The target is a lipocalin-like domain-containing protein from an Acidobacteriota bacterium, with this sequence: MNRKPLRATILFAALTFVSASAAFAQSMPNLSGTWLLNFDKSGERIAGNGADVPFPSQMVIAQSPTELTVERTSVRQDPFKAVFKLDGSRVNVAAPEGITETGEAKFDGATLVITSRRSFSSPAGDTVIEFREVWTVKGNELTVLKTVTQDGSSDTETAIYDKKS

The starting design is a 79-residue helical minibinder: SYAKAYIEFLRDNKDFLEKAFGVPEEIIEKMIDFIEENGDDDLEKVLDELEKKFPNISNRASLRRLAEFIRSYAARKLQ

Backbone model:
Amino acid sequence: MNRKPLRATILFAALTFVSASAAFAQSMPNLSGTWLLNFDKSGERIAGNGADVPFPSQMVIAQSPTELTVERTSVRQDPFKAVFKLDGSRVNVAAPEGITETGEAKFDGATLVITSRRSFSSPAGDTVIEFREVWTVKGNELTVLKTVTQDGSSDTETAIYDKKS
Amino acid sequence: SYAKAYIEFLRDNKDFLEKAFGVPEEIIEKMIDFIEENGDDDLEKVLDELEKKFPNISNRASLRRLAEFIRSYAARKLQ
């Protein structure tokens, strides 16, 4: 089979992409602050339905080198606080009676990945719901990509938060 | 029937289901009303009609997960 110029072009492209990626892996963002859900930027499914969204309306975040405290406020429930250790340890998250929730938070470069597991029992057996959140900050804007998985089926939604101070 | 089982389970457990699935109790009440009105035990059809009548439901994924849970639960209870 003849050697094609296309294969050489692919090698050049691969080398240039490797060089570019090294420039962006340098620092962990500080997410500390008060963040408010932006209904208009978060998409049509969230706009106009404020009280009915699957995202907290406010997050108060305190970040240190070793810990991330996330206090979530929703319209329907009292604020609650989760304290994650940034070493990847799993922690218990406060949950209503009959529900167990655990989670962990870890930075992957400039993104924060939060994974959690909610479980409860019923006469039909045990139920497990898994959550994965990918947080990306750009200036005063926080993007939360949330994936919910149950029984092998996953759904993903995105919310945009604005920093208030 | 499955419809009666769905309605009884939803009514008896609204507070828990709101906390477990993140579906507001008001939406669960609309789901109950729709099942009663239609007498239909096809929850996918009920969800489709709810989405038509209330096109601004922002919790569609959570609502579908709740529906799958109550379908599975009711099937086990009626076996």

The site spans strands and loops of the target. It includes a hydrophobic patch (Ile99, Phe120, Ile129), a loop carrying Pro123 and Ala124, and another carrying Asp52, Val53 and Pro54. Arg118 is basic, while Asp151, Asp155 and Glu157 form an acidic stretch.

All structures and binding effects here, however believable, are computed rather than measured. Every mutation is in the binder, and each variant is compared with the reference, the best design so far.

## Variant 1: Ser58 and Arg65

What do Ser58Ala and Arg65Ile do to the starting design? The variant comes out behind in the prediction, with no reliable pose. In the reference, Ser58 hydrogen-bonds to the target backbone at Asp52 and Val53, while Arg65 lies against target Val148 and Gln150 and forms a salt bridge with Asp155. Neither nonpolar replacement can make those polar bonds.

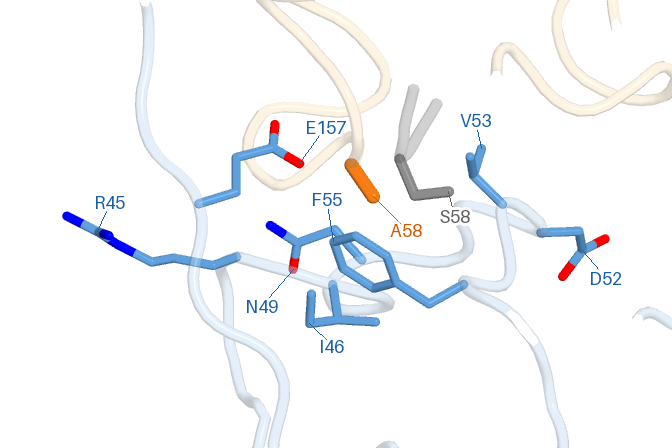
Ser58Ala near target Asp52 and Val53, with the old side chain gray, the new one orange and target residues blue. Here and below, any dashes link polar atoms that lie close in one sampled model; the text counts only contacts that most of the models share.

## Variant 2: Ile27 and Arg60

How do Ile27Ser and Arg60Phe fare? They are predicted to diminish binding sharply, and the binder's placement becomes uncertain. Ile27 has no lasting target contact and Arg60 only grazes target Arg45, so the contacts do not explain the loss.

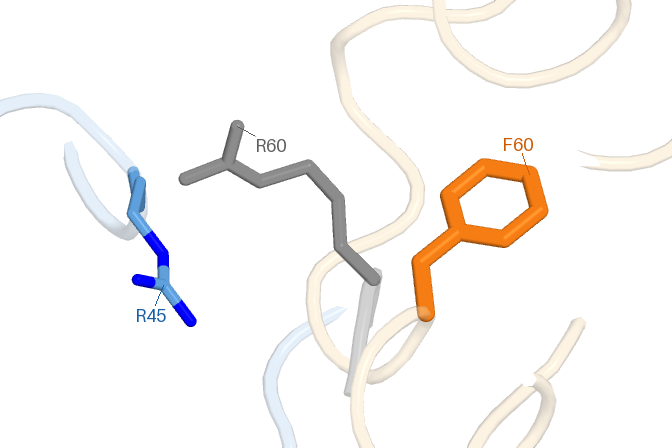
Arg60Phe beside target Arg45, with the variant overlaid on the reference pose.

## Variant 3: Phe21 and Arg76

What follows from Phe21Val and Arg76His? The pair is predicted to be very harmful, leaving no dependable pose. Phe21 rests on target Phe120 and Ile129, and binder Arg76 hydrogen-bonds to the backbone of target Ala124. Both replacements are shorter and may fail to reach these partners.

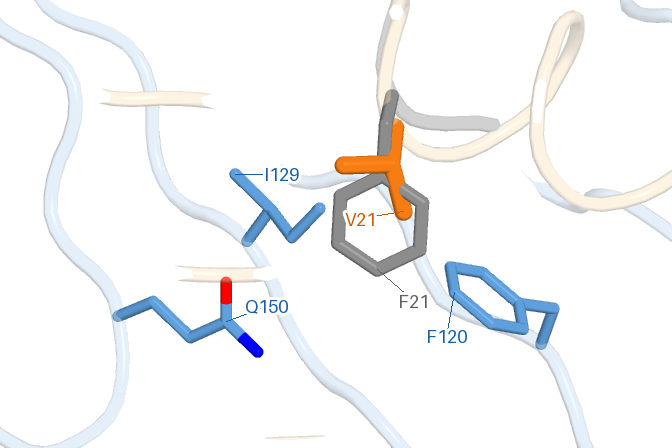
Phe21Val with target Phe120, Ile129 and Gln150.

## Variant 4: Ser58 and Arg65

What about Ser58Lys with Arg65Asn? This variant falls far behind in the prediction and finds no convincing pose. Lysine may fit poorly where the small serine meets the target backbone, and asparagine lacks arginine's reach and charge for target Asp155. Either could be responsible.

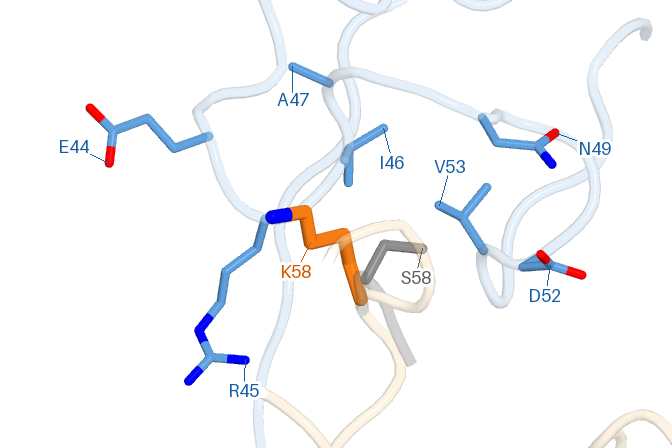
Ser58Lys near target Asn49, Asp52 and Val53.

## Variant 5: Phe21 and Arg60

How does the complex respond to Phe21Tyr and Arg60Glu? They are predicted to destabilize it severely, and no pose can be trusted. Tyrosine adds a hydroxyl to the ring beside target Phe120 and Ile129, while glutamate reverses a charge at the interface's edge. This variant cannot separate the two effects.

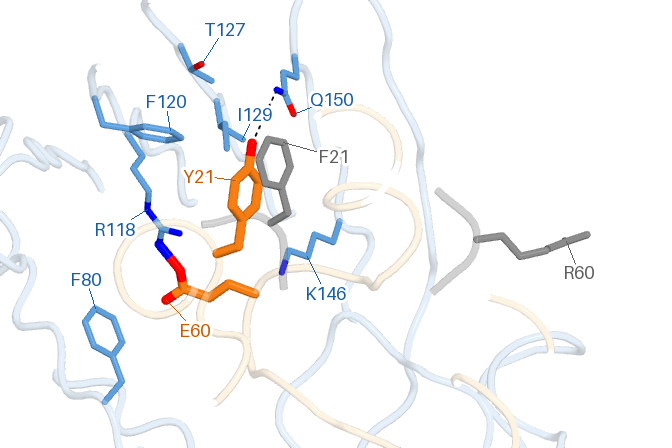
Phe21Tyr and Arg60Glu, with target residues including Phe120, Ile129 and Gln150.

## Variant 6: Pro24 and Phe69

What happens with Pro24Ile and Phe69Leu? They are predicted to be harmless but bring no gain, so the reference stays. Ile24 keeps proline's contact with target Arg76 and trades Asp52 for Ala51. Leu69 touches target Ala124 instead of Phe120. Binder Phe9 gains target Pro123 and Ala124, perhaps offsetting the loss of Ser58's bond to target Asp52.

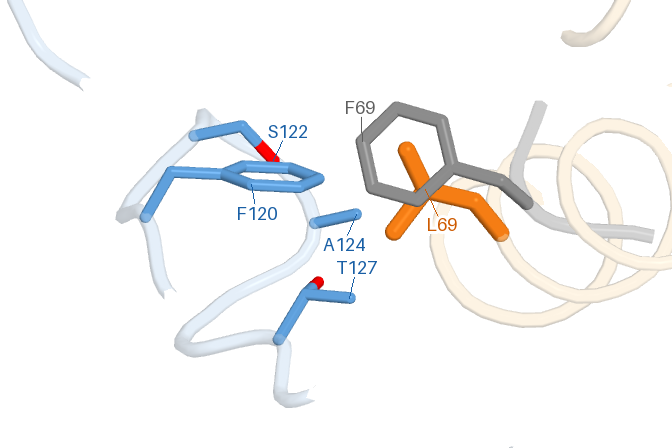
Phe69Leu among target Phe120, Ser122, Ala124 and Thr127.

## Variant 7: Glu18 and Asn59

Where do Glu18Lys and Asn59Thr leave the design? It comes out behind in the prediction. Glu18 brushes target Arg76, whereas Lys18 brushes Gln77 and brings a positive charge toward a basic spot. Thr59 retains little of asparagine's packing on target Pro54. Ser58 also loses its bond to target Asp52, though the previous variant tolerates that.

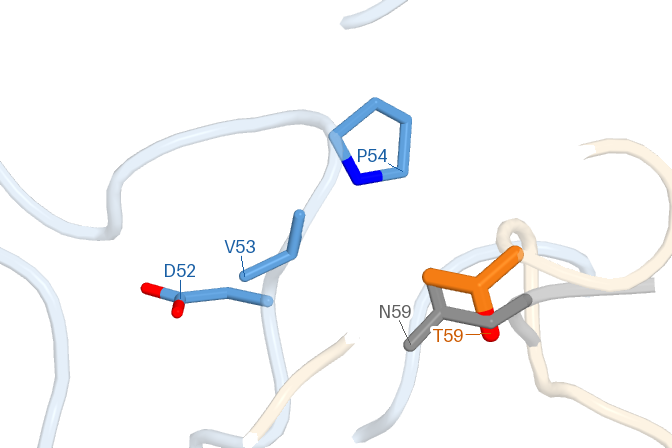
Asn59Thr near target Asp52, Val53 and Pro54.

## Variant 8: Ala20 and Ile27

What is the effect of Ala20Glu and Ile27Arg? Predicted binding diminishes greatly, with no clear pose. Ala20 sits against target Phe120 while its backbone hydrogen-bonds to Arg118, a spot that may be too tight for glutamate. Ile27 makes no stable target contact, but a second setback involving it suggests it might support the binder's fold.

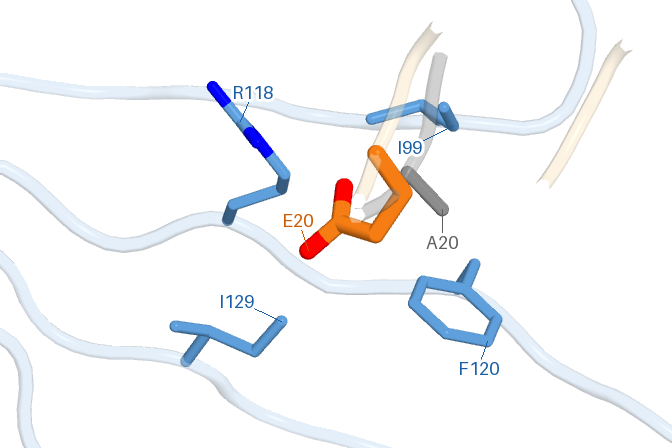
Ala20Glu overlaid on the reference pose, near target Ile99, Arg118, Phe120 and Ile129.

## Variant 9: Phe21 and Ser62

What comes of Phe21Arg and Ser62Ile? They are predicted to destabilize the complex strongly, and the pose is unresolved. A charged group replaces the ring on target Phe120 and Ile129, probably a poor match for that nonpolar surface. Ser62 has no consistent target contact, so its share is unclear.

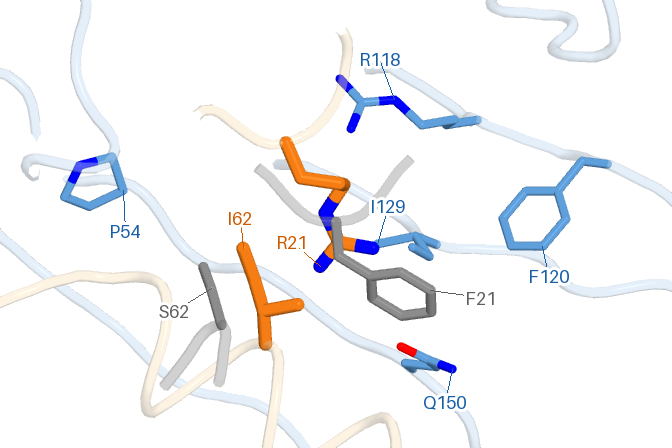
Phe21Arg and Ser62Ile overlaid on the reference pose, with target Pro54, Arg118, Phe120, Ile129 and Gln150.

## Variant 10: Phe21 and Ser72

How does Phe21Tyr fare alongside Ser72Lys? The pair is predicted to boost binding and becomes the reference. Tyr21 keeps the packing on target Phe120 and Ile129, and now also touches and hydrogen-bonds to Gln150. Lys72 forms a salt bridge with target Asp151, where serine had no regular partner. Binder Asn59 gains a hydrogen bond to target Glu157.

Since tyrosine is accommodated here, Arg60Glu becomes the likelier cause of variant 5's setback, although neither mutation is tested alone.

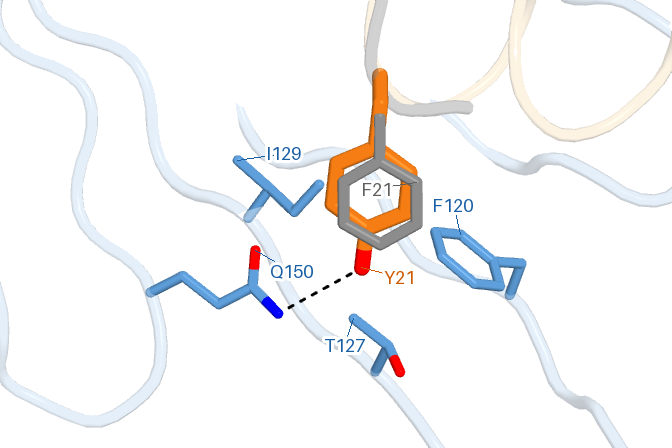
Phe21Tyr among target Phe120, Thr127, Ile129 and Gln150.

## Variant 11: Ile57 and Arg65

What do Ile57Ser and Arg65His change? The variant comes out level in the prediction and is not kept. His65 gives up the salt bridge to target Asp155 but hydrogen-bonds to it instead, which may compensate. It also moves from target Val148 to Thr149 and Gln150, with a backbone hydrogen bond to the latter. Ser57 lightly touches target Ala47 and Gly48, unlike isoleucine.

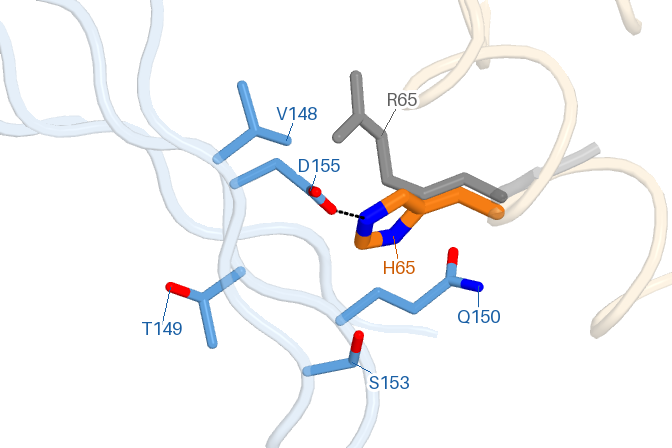
Arg65His near target Val148, Thr149, Gln150 and Asp155.

## Variant 12: Gly22 and Ala75

What results from Gly22Asp and Ala75Glu? Predicted binding is essentially unchanged, and the reference stands. Asp22 makes a salt bridge with target Arg118 that glycine cannot offer, but Asn59 loses its bond to target Glu157, so gain and loss may cancel. Position 75 stays clear of the target.

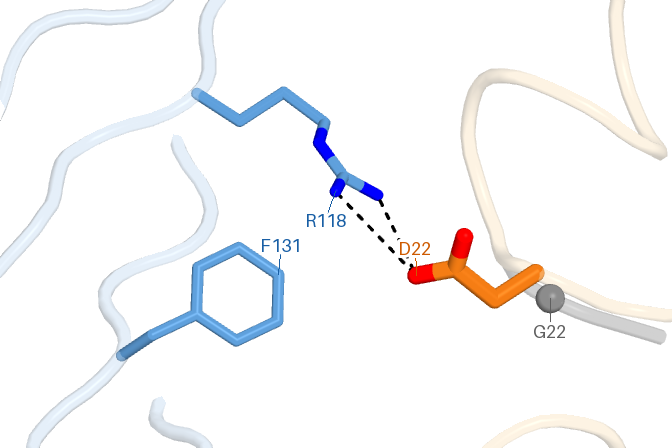
Gly22Asp with target Arg118 and Phe131.

## Variant 13: Asn59 and Arg65

How do Asn59Ala and Arg65Glu perform? They come out far behind in the prediction, without a credible pose. Alanine cannot keep Asn59's hydrogen bond to target Glu157 and offers less surface to Pro54. Glutamate replaces Arg65's attraction to target Asp155 with likely repulsion.

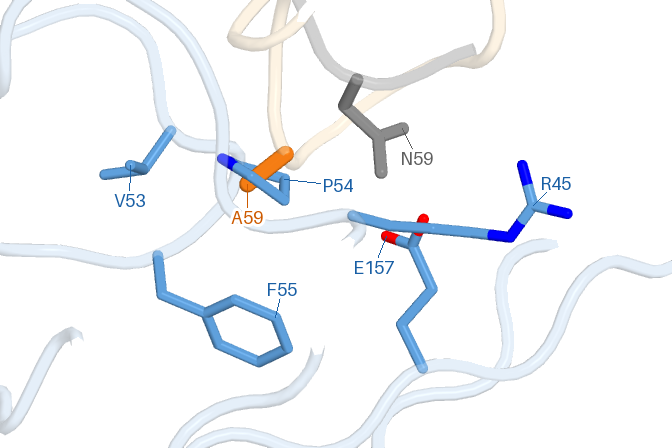
Asn59Ala overlaid on the reference pose, near target Pro54 and Glu157.

## Variant 14: Gly22 and Ile57

What happens when Gly22Asp and Ile57Ser are combined? They are predicted to stabilize the complex, and this variant becomes the reference. Asp22 again pairs with target Arg118 and now also rests against Pro54. Ser57 skims target Ala47, Gly48 and Asp52, and binder Glu18 gains a salt bridge with target Arg76. This time Asn59 keeps its bond to target Glu157. Each mutation appears earlier in a neutral pair, so neither can take sole credit.

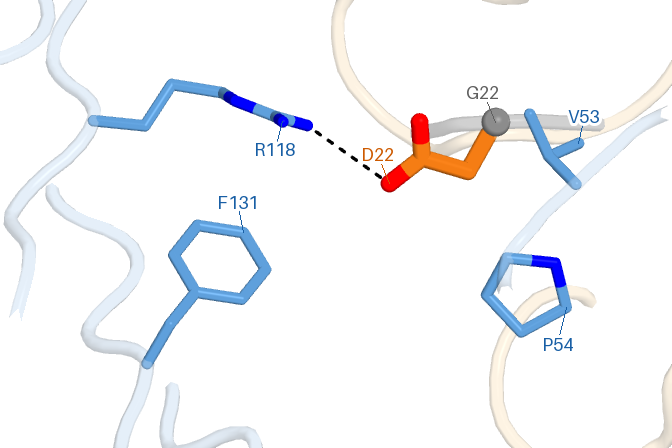
Gly22Asp among target Val53, Pro54, Arg118 and Phe131.

## Variant 15: Asn59 and Glu68

What do Asn59Pro and Glu68Leu bring? They are predicted to be very harmful. Pro59 touches target Pro54 and Glu157 but cannot donate asparagine's hydrogen bond, and its ring may constrain the binder's loop. Position 68 stays off the target. A new salt bridge between binder Glu51 and target Arg45 does not rescue the variant.

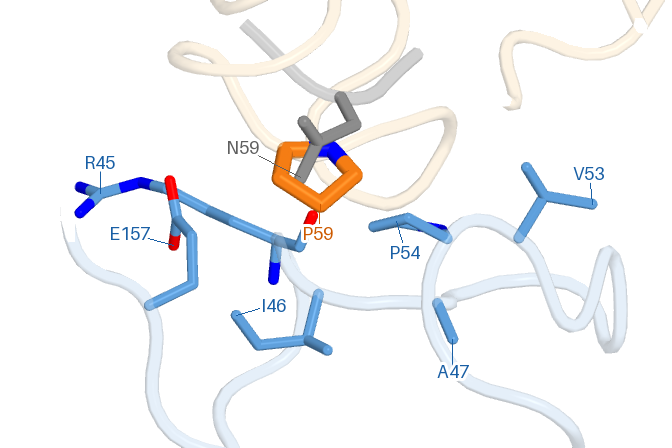
Asn59Pro near target Arg45, Pro54 and Glu157.

## Variant 16: Phe16 and Arg65

Where do Phe16Val and Arg65Tyr lead? The variant lands well behind in the prediction, by a large margin. Val16 keeps target Phe120 but loses the ring's contacts with Gly98 and Ile99. Tyr65 lies against target Val148 and Asp155 without a salt bridge. Binder Glu18 and Ala61 also lose their contacts with target Arg76 and Asp155, respectively. Fresh packing at target Pro123, Ala124 and Thr127 apparently cannot make up for this.

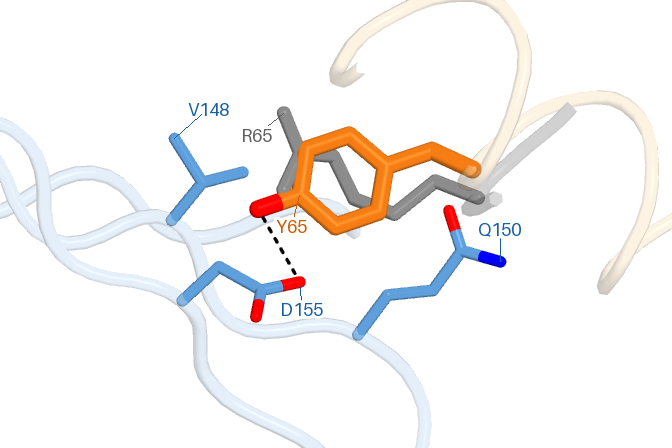
Arg65Tyr with target Val148, Gln150 and Asp155.

## Variant 17: Asn59 and Lys77

How does Asn59Pro do with Lys77Gln? The pair is predicted to diminish binding steeply. Pro59 keeps only target Pro54, while Gln77 just reaches Pro123. Tyr21 loses its packing on target Gln150, and binder Arg64 its salt bridge to Asp155, although Arg65 and Tyr73 add some packing. Two large losses with different partners point to proline as the likely problem.

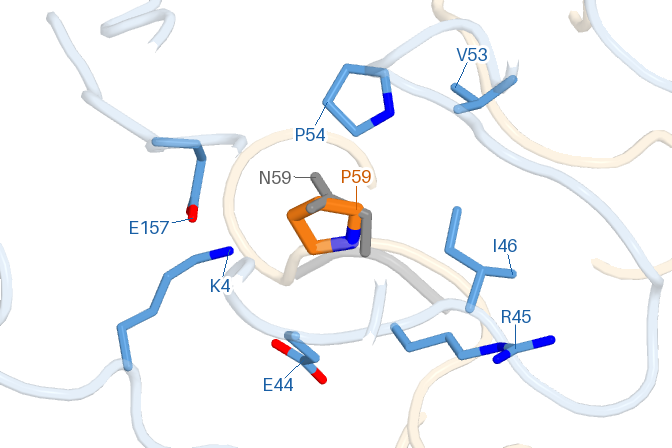
Asn59Pro with target residues including Val53, Pro54 and Glu157.

## Variant 18: Lys19 and Asn59

What is the outcome of Lys19Arg and Asn59His? They are predicted to destabilize the complex greatly. Arg19 keeps lysine's contacts with target Pro96 and Arg118, and adds packing on Ile99, a bond to the Ala94 backbone and a salt bridge with Glu101. However, its charge sits close to that of Arg118.

His59 bonds to the target backbone at Asp52 and Val53 instead of to Glu157. The binder shifts, and Tyr21 loses target Gln150. Repulsion and displaced anchors may outweigh the new contacts.

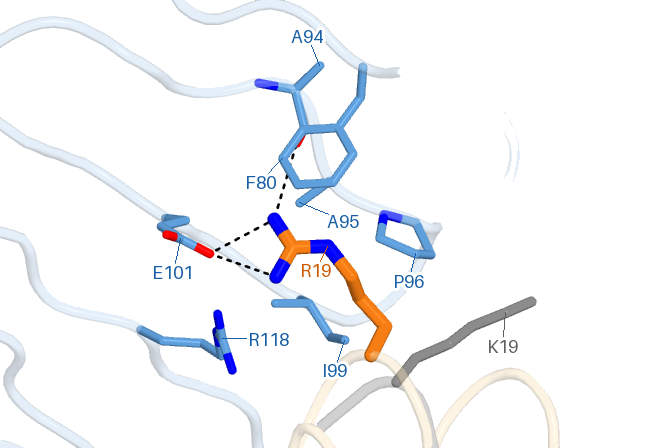
Lys19Arg among target Ala94, Pro96, Ile99, Glu101 and Arg118.

## What the predictions favor

The best design is variant 14, carrying Phe21Tyr, Gly22Asp, Ile57Ser and Ser72Lys. It comes out far ahead of the start in the prediction, with a confidently modelled interface.

Its sequence is: SYAKAYIEFLRDNKDFLEKAYDVPEEIIEKMIDFIEENGDDDLEKVLDELEKKFPNSSNRASLRRLAEFIRKYAARKLQ

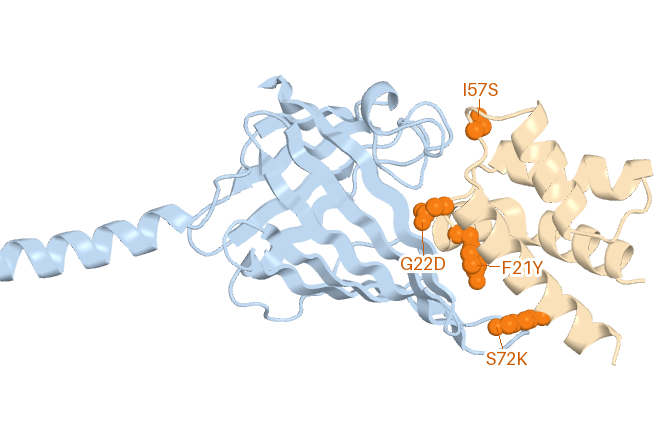
The final complex, with the target pale blue, the binder pale orange and the mutated side chains as orange spheres.

Because mutations come in pairs, lessons about single positions are inferences. The predictions favor aromatic rings at binder positions 16 and 21 against the target's Phe120 patch, with a small Ala20 between them. Tyrosine at 21 also reaches target Gln150. Binder Phe9, Phe69, Tyr73 and Arg76 cover the target loop around Pro123 and Ala124, and leucine appears tolerable at 69.

Around this core, they favor complementary charges. Binder Asp22 meets target Arg118, and Glu18 and Glu26 meet target Arg76. Binder Lys72 pairs with target Asp151, and Arg64 and Arg65 with Asp155, although histidine seems acceptable at 65. The binder's loop does best with serine at 57 and with asparagine at 59, which links target Pro54 and Glu157.

The predictions disfavor variants that replace Asn59, especially with proline, shrink the rings at 16 or 21, or put a charge at 20 or 21. Acidic or nonpolar residues at 65 and extra positive charge near target Arg118 also look risky. Binder Ile27 and Arg60 seem best left alone, even though they make little contact with the target.